The target was a DUF3558 domain-containing protein from Nonomuraea, possibly a single domain of it. Its site spanned a face of strands, an adjacent helix and the surrounding loops.

Target sequence: MKGHIFSPIATITALLLLAACQEQTSPPVNTTPLPSVAAPPYICDYIPLGAVQLMTGIREPIVKGNFDLTVGKELDGKNYGTGGCWIYQPTGNKSKVLQISLSPAGSKQEVEWEISQGAKPLPEIIPGAIGHYSQDGSADNAQASAVLVHGLNEVIVDLIHGVKGRDNAADAAALMELIAPKLIPGATPTTEKTRD

Starting antibody Fv: VH: EVQLVESGGGLVQPGGSLRLSCAASGFDISTDYIHWVRQAPGKGLEWVARIRKLGGSIRYADSVKGRFTISADTSKNTAYLQMNSLRAEDTAVYYCSREPWFGGNFLEVWGQGTLVTVSS VL: DIQMTQSPSSLSASVGDRVTITCRASQDIIIFLAWYQQKPGKAPKLLIYSAYILQSGVPSRFSGSRSGTDFTLTISSLQPEDFATYYCQQSYAGIYTFGQGTKVEIK

Computed backbone of the complex, before any changes:
């Protein structure tokens, strides 16, 4: 397999290549960090597909759900939303691998409690927001979560089956940073310094 | 089908200990909140504790703090309530319940309950 | 702690009656309120969550409403299967408190 006589002949024609390849039975894990800026295409209208593909290892996930950012105004005259996005393996047992929620369950006291118990704090993604993230102690499932609260709104990112070898806690936190500014009604990013 | 089945109730003396189990099927308990709610004979419902294993979230009612411990074993898809220093007022039917990880914080699915009697 | 004052503690009613049960929270809990029905010897059953929203499979004769910290469960036309005990439950800030219950009995 090594040596520079493996030129483009790529001909290590299929036959020869198959006979010579013994060591690597699977490709290396893609450890590319999630993008720092949300970009299309989106699933569930708000979730960057590219980020989901990286953190789950799934190119064409089965996706269900949507979000309603106006429900609080309609019911209460208040700024909160609701909804969820469920992401599934497309083959095999079609298990759920990632889920994202928006709900009027926001409590700063809950976030402060979790941080006091060892969860890592999220940066201030939105003015006045507070959040945490953590790796589940179970290495077998590559699990992690992130929670962000802004006013009445709570956003949860649950990575149920990530990619072994990636930093799954960082993936959950990074996805939260990508989605929360648009997903939380009335929010503006804290990184904006010019106006507004 | 989503189901919850409690077990481990029984008769115990004051100051004793008991461990309740809540076996879940049809969903993965690691991502949802599992609650314990109790009901003394002829009385109303009293919330006891909740756990969400993913994210490590645990809360207790003041009446049980320091005496009860909620836990979960994801390999068995089972939640537990370890009850220590039991008192007569802990006599109740103990229900486990599922709160979906999303939505307005409600107890959607309930088990049948298990009776704990603390006789003094 | 948030106190939930539920009233009445019991009521007698006939089939076809309109029944109203109220809960008052000791502080603002927004929409973090649910209603449950419990029949003797059975586990509670969720009726309404987020103050207003009917759980799947619950008959449309049940409805919830809110005015500030006052919450109401209404049964528009009582049916024989509705004789039960009803509980409200607040869940603001991750702490859960039930009302004392309202027993609805046949007249």

Residues are numbered sequentially along each chain, not by an antibody scheme. All structures and outcomes were computed, and none was measured by experiment.

The first trial combined heavy-chain Ser57Gly in CDR-H2 with light-chain Asp28Gln in CDR-L1. The serine had hydrogen-bonded to target Glu114, and the aspartate had grazed target Lys78. Predicted binding was essentially unchanged. Glycine kept the bond through its backbone, perhaps making the side chain dispensable, and glutamine found no lasting partner.

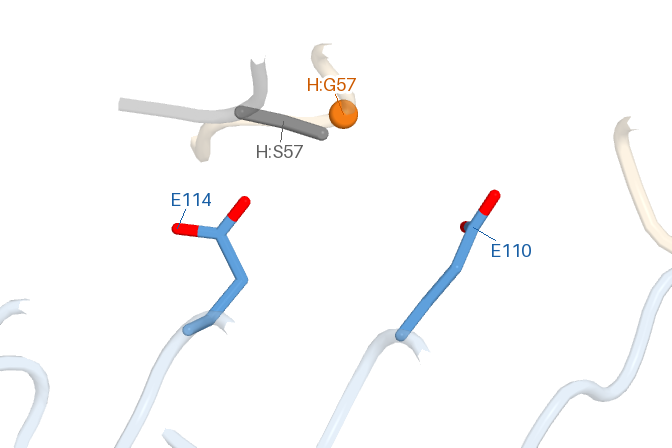
Heavy-chain Ser57Gly near target Glu110 and Glu114, with the old side chain gray, the new one orange and target residues blue. Dashes in these pictures mark polar contacts in a single prediction; the text follows the consensus of the predictions, so the two can differ.

Heavy-chain Ser30Leu replaced a CDR-H1 residue that had no stable target contact. The variant was predicted to bind far more tightly and became the running best. Leucine only brushed target Gln143 and Ile160. It may have covered a nonpolar edge, but such light contacts did not explain so large a gain.

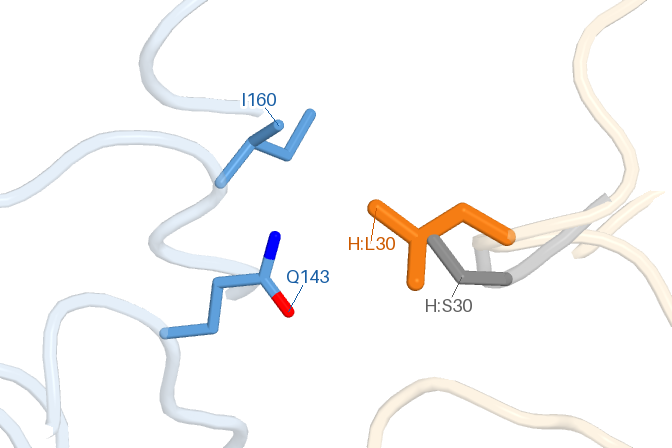
Heavy-chain Ser30Leu near target Gln143 and Ile160.

In CDR-H2, heavy-chain Arg52Gln changed the residue that formed a salt bridge with target Asp158. Computed binding fell sharply. Glutamine still hydrogen-bonded to the aspartate, suggesting that the missing charge was what mattered.

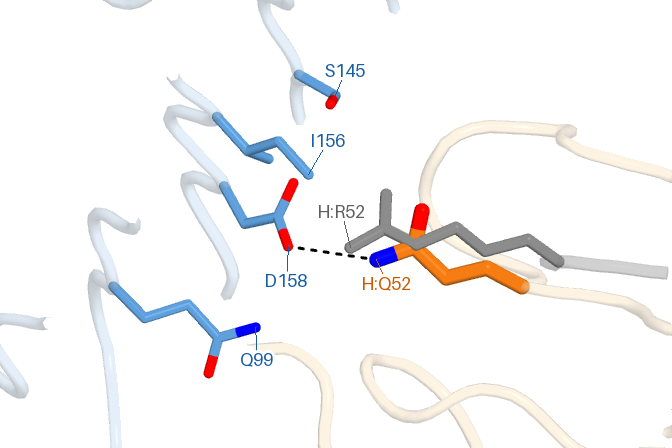
Heavy-chain Arg52Gln with target Ser145, Ile156 and Asp158.

Heavy-chain Arg50Asn in CDR-H2 came with light-chain Tyr92Trp in CDR-L3. The arginine had bridged target Glu110 and Glu114, while the tyrosine had packed against and hydrogen-bonded to target Gln109. This design was expected to be a weaker binder. Asparagine held no contact, and tryptophan only skimmed target Pro104, Gly106 and Leu152. The lost salt bridges were a plausible cause, though either swap could have contributed.

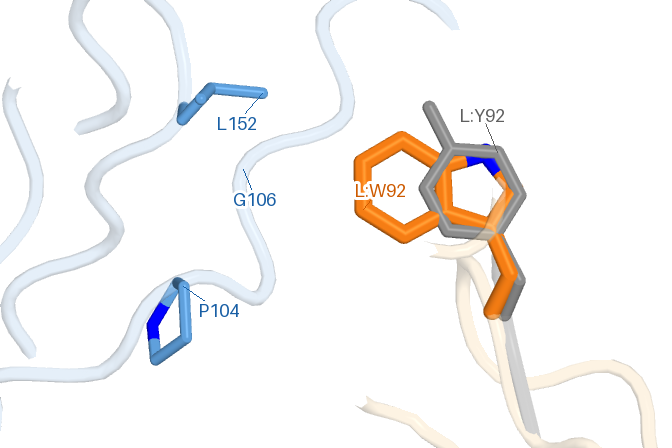
Light-chain Tyr92Trp near target Pro104, Gly106 and Leu152, with the old binder laid onto the new pose.

The next trial paired heavy-chain Arg52Ala with light-chain Ala93Lys, altering the partner of target Asp158 and a CDR-L3 residue whose backbone bonded to target Ser107. Predicted binding was much weaker. The complex could not be modelled reliably, so the new contacts were unknown, although alanine could not have kept the salt bridge.

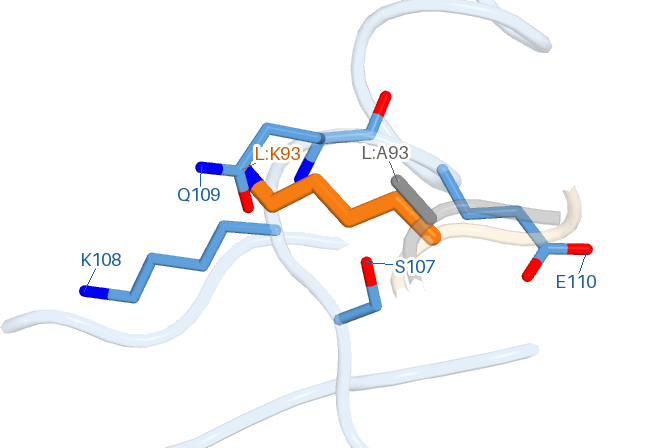
Light-chain Ala93Lys near target Ser107, Lys108, Gln109 and Glu110, with the variant laid onto the earlier pose.

Heavy-chain Ser57Met and Phe102Glu followed. The serine had bonded to target Glu114, and the CDR-H3 phenylalanine had rested on target Trp86 and Ser101. Computed binding hardly moved. Methionine lay against the target's Glu114 and glutamate against its Trp86, so neither the hydroxyl nor the ring appeared essential.

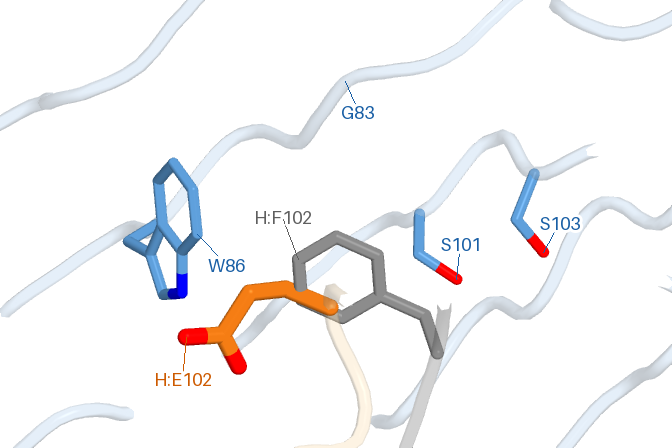
Heavy-chain Phe102Glu with target Gly83, Trp86, Ser101 and Ser103.

Heavy-chain Arg50Asn returned alongside heavy-chain Arg59Phe. The first arginine had paired with target Glu110 and Glu114, and the second, also in CDR-H2, had leaned on target Trp113. The swaps were predicted to diminish binding greatly. Phenylalanine kept the tryptophan contact, but asparagine again had no partner. Removing two positive charges beside an acidic helix was the likely cost.

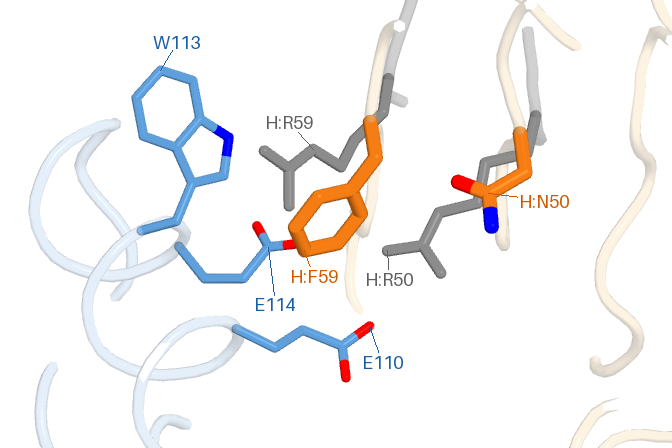
Heavy-chain Arg50Asn and Arg59Phe with target Glu110, Trp113 and Glu114.

Heavy-chain Arg52Lys put a different base in place of the arginine paired with target Asp158. The variant was predicted to bind about as tightly as the running best. Lysine preserved the salt bridge, which suggested that charge counted for more than arginine's shape.

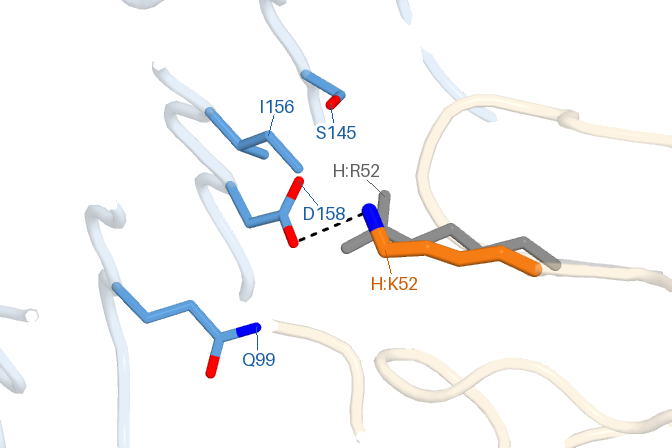
Heavy-chain Arg52Lys with target Ser145, Ile156 and Asp158.

Heavy-chain Arg59Glu was tried with light-chain Phe32Tyr. The arginine had lain on target Trp113, and the CDR-L1 phenylalanine on target Pro104, Ala105 and Gly106. Computed binding went down. Tyrosine packed on the first two of those loop residues and bonded to their backbone, whereas glutamate made only glancing contact with target Glu110 and Trp113. Repulsion from the acidic helix may have been responsible.

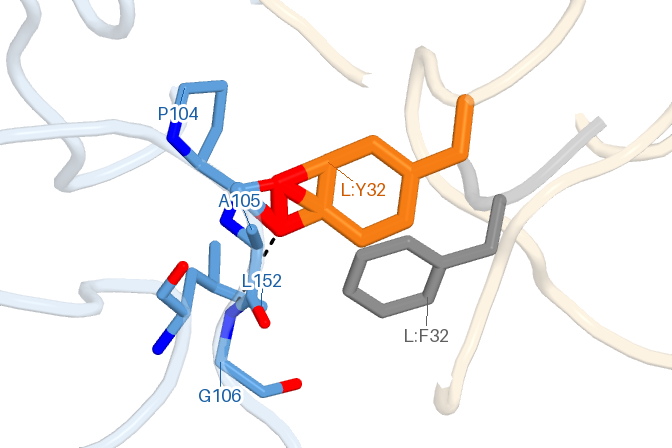
Light-chain Phe32Tyr with target Pro104, Ala105, Gly106 and Leu152.

Heavy-chain Trp101Val in CDR-H3 accompanied light-chain Ile30Asp in CDR-L1. The tryptophan had covered target Trp86, Gln99, Ile100, Ser101 and Ile156, and the isoleucine had touched target Leu152. Predicted binding was stronger, and this became the running best. Valine retained only the contact with target Ile156, while aspartate stayed against target Leu152 and bridged to target Lys78. Heavy-chain Thr31 and Asn105 and light-chain Phe32 also gained packing. The new charge pair or a closer fit around the smaller side chain could have helped.

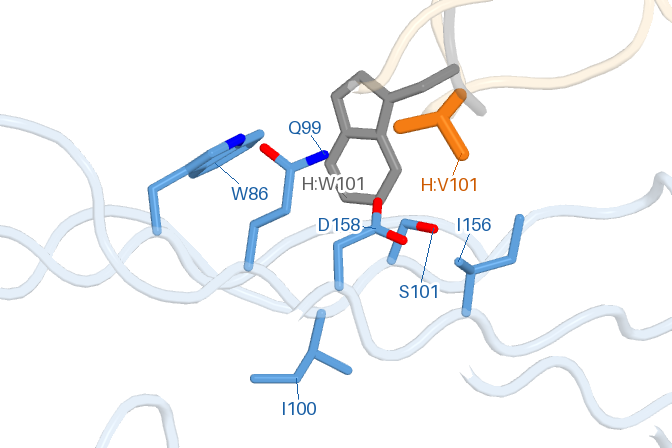
Heavy-chain Trp101Val with target Trp86, Gln99, Ile100, Ser101 and Ile156.

Light-chain Asp30Asn and Tyr92Asp were then made together. The aspartate had paired with target Lys78, and the tyrosine in this model had met Arg195 and Asp196 at the target's tail. Predicted binding stayed level. Asparagine kept only its packing on target Leu152, the new aspartate had no steady partner, and heavy-chain Arg59 lost a bridge to target Glu110. This cast doubt on the lysine bridge as the source of the preceding gain.

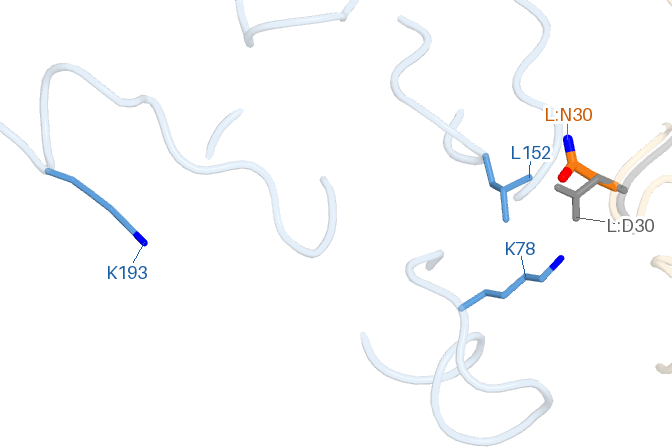
Light-chain Asp30Asn with target Lys78, Leu152 and Lys193.

Heavy-chain Asn105Asp in CDR-H3 was combined with light-chain Asp28Arg. The asparagine had sat against target Ala105, and the aspartate had brushed target Lys193. The design was predicted to bind more weakly. The new aspartate scarcely reached the alanine, and arginine found no partner. An added negative charge near target Glu110 may have been unfavorable, though the swaps were not separated.

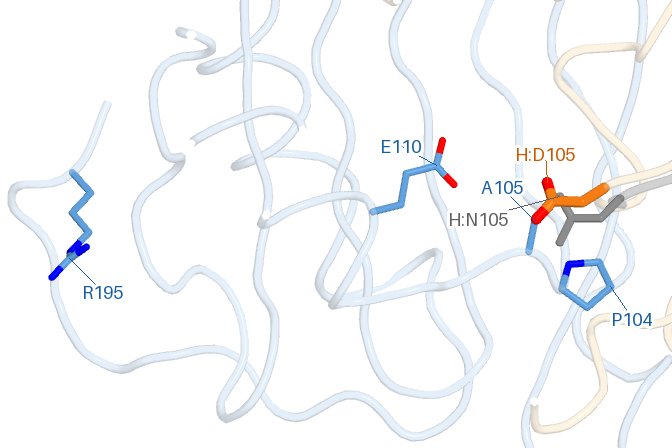
Heavy-chain Asn105Asp with target Pro104, Ala105 and Glu110.

Heavy-chain Leu30Phe enlarged the residue that lightly touched target Gln143 and Ile160. The result was expected to be a weaker binder. The ring packed more fully on both, but heavy-chain Thr31 lost contacts with target Gln99 and Asp158, and light-chain Phe32 left target Pro104. The extra bulk seemed to unsettle the fit elsewhere.

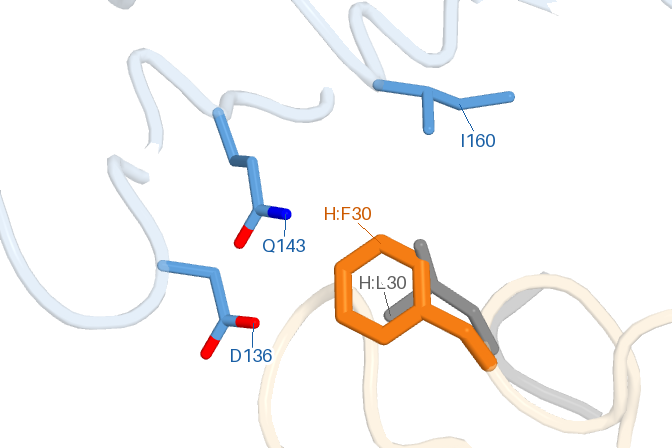
Heavy-chain Leu30Phe with target Asp136, Gln143 and Ile160.

Heavy-chain Arg52Trp came with light-chain Ala93Pro. The arginine had bonded to target Ser145 and Asp158, and the alanine had packed against target Gln109. Computed binding dropped steeply. Proline kept that packing, and tryptophan spread over target Ser145, Val147 and Ile156. As with the other uncharged replacements for this arginine, the missing salt bridge was the likely reason.

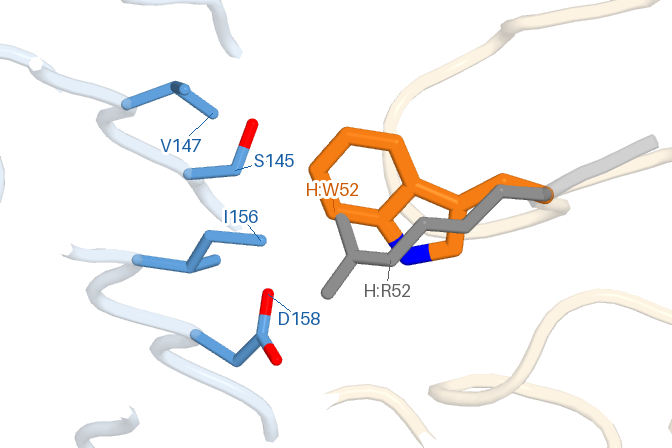
Heavy-chain Arg52Trp with target Ser145, Val147, Ile156 and Asp158.

Heavy-chain Gly56Ala and Asn105Thr changed a CDR-H2 glycine that grazed target Glu114 and the asparagine on target Ala105. The pair had little effect on predicted binding. Alanine brushed target Glu114 and Asp136, and threonine took over the asparagine's packing. Small neutral side chains seemed tolerated, despite a few lost contacts nearby.

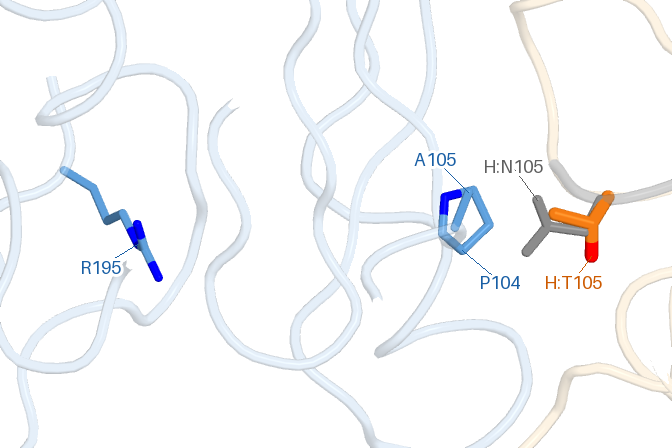
Heavy-chain Asn105Thr with target Pro104, Ala105 and Arg195.

Heavy-chain Phe102Val and Asn105Arg both altered CDR-H3. The phenylalanine had touched target Gly83, Gly84, Trp86 and Ser101, and the asparagine target Ala105. The swaps were predicted to boost binding and were carried into the running best. Valine packed on target Gly83 and Ser101, while arginine kept the alanine contact and bridged target Glu110 and Glu154. Heavy-chain Val101 gained a backbone bond to target Ser103, though it left target Ile156 and heavy-chain Arg59 lost its bridge to target Glu110. Charge matching would fit the earlier results with aspartate and threonine, but valine may have shared the credit.

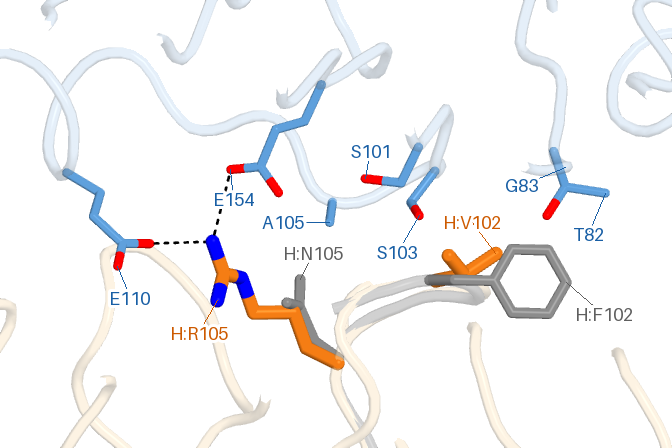
Heavy-chain Phe102Val and Asn105Arg with target Gly83, Ser101, Ser103, Ala105, Glu110 and Glu154.

Heavy-chain Leu54Ile in CDR-H2 was paired with light-chain Phe32His. The leucine had rested on target Gln143 and Asp158, and the phenylalanine on target Pro104 through Gly106 and Leu152. Computed binding remained about the same. Isoleucine added target Ala144 and Ile160, while histidine packed only on target Ala105 and bonded to the backbone of target Gly106. Gains and losses may have cancelled.

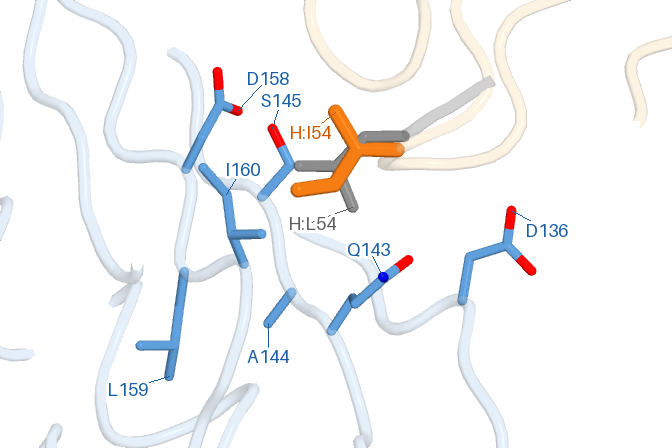
Heavy-chain Leu54Ile with target Gln143, Ala144, Asp158 and Ile160.

The best design overall carried heavy-chain Ser30Leu, Trp101Val, Phe102Val and Asn105Arg with light-chain Ile30Asp. Its interface was modelled confidently, and it was predicted to bind far more tightly than the start.

Final sequence: VH: EVQLVESGGGLVQPGGSLRLSCAASGFDILTDYIHWVRQAPGKGLEWVARIRKLGGSIRYADSVKGRFTISADTSKNTAYLQMNSLRAEDTAVYYCSREPVVGGRFLEVWGQGTLVTVSS VL: DIQMTQSPSSLSASVGDRVTITCRASQDIDIFLAWYQQKPGKAPKLLIYSAYILQSGVPSRFSGSRSGTDFTLTISSLQPEDFATYYCQQSYAGIYTFGQGTKVEIK

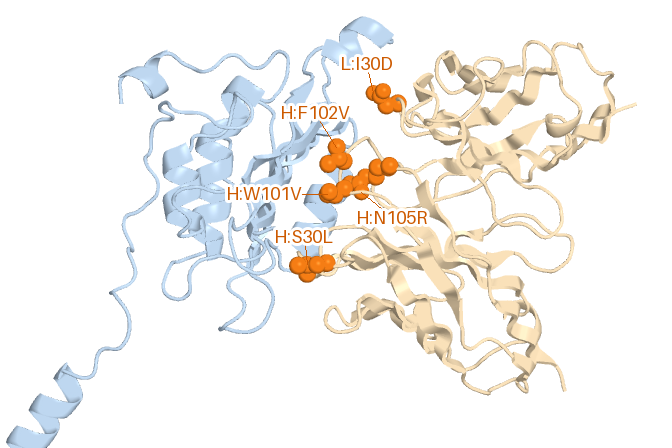
The final complex, with the target pale blue, the binder pale orange and the changed side chains as orange spheres.

The predictions favored positive charge facing this target's acidic residues: arginine or lysine at heavy-chain 52 for target Asp158, arginine at heavy-chain 50 for target Glu110 and Glu114, and probably arginine at heavy-chain 105 for target Glu110 and Glu154. At heavy-chain 30, beside target Ile160, they preferred leucine to both serine and phenylalanine. Valines sufficed at heavy-chain 101 and 102 against the strands, and heavy-chain 57 was permissive. Light-chain 30 accepted aspartate or asparagine near target Lys78, while a ring at light-chain 32 covered the target loop around Ala105. The predictions argued most clearly against uncharged residues at heavy-chain 52 and, on the evidence of paired swaps, against removing the charge at heavy-chain 50 or placing acids at heavy-chain 59 or 105.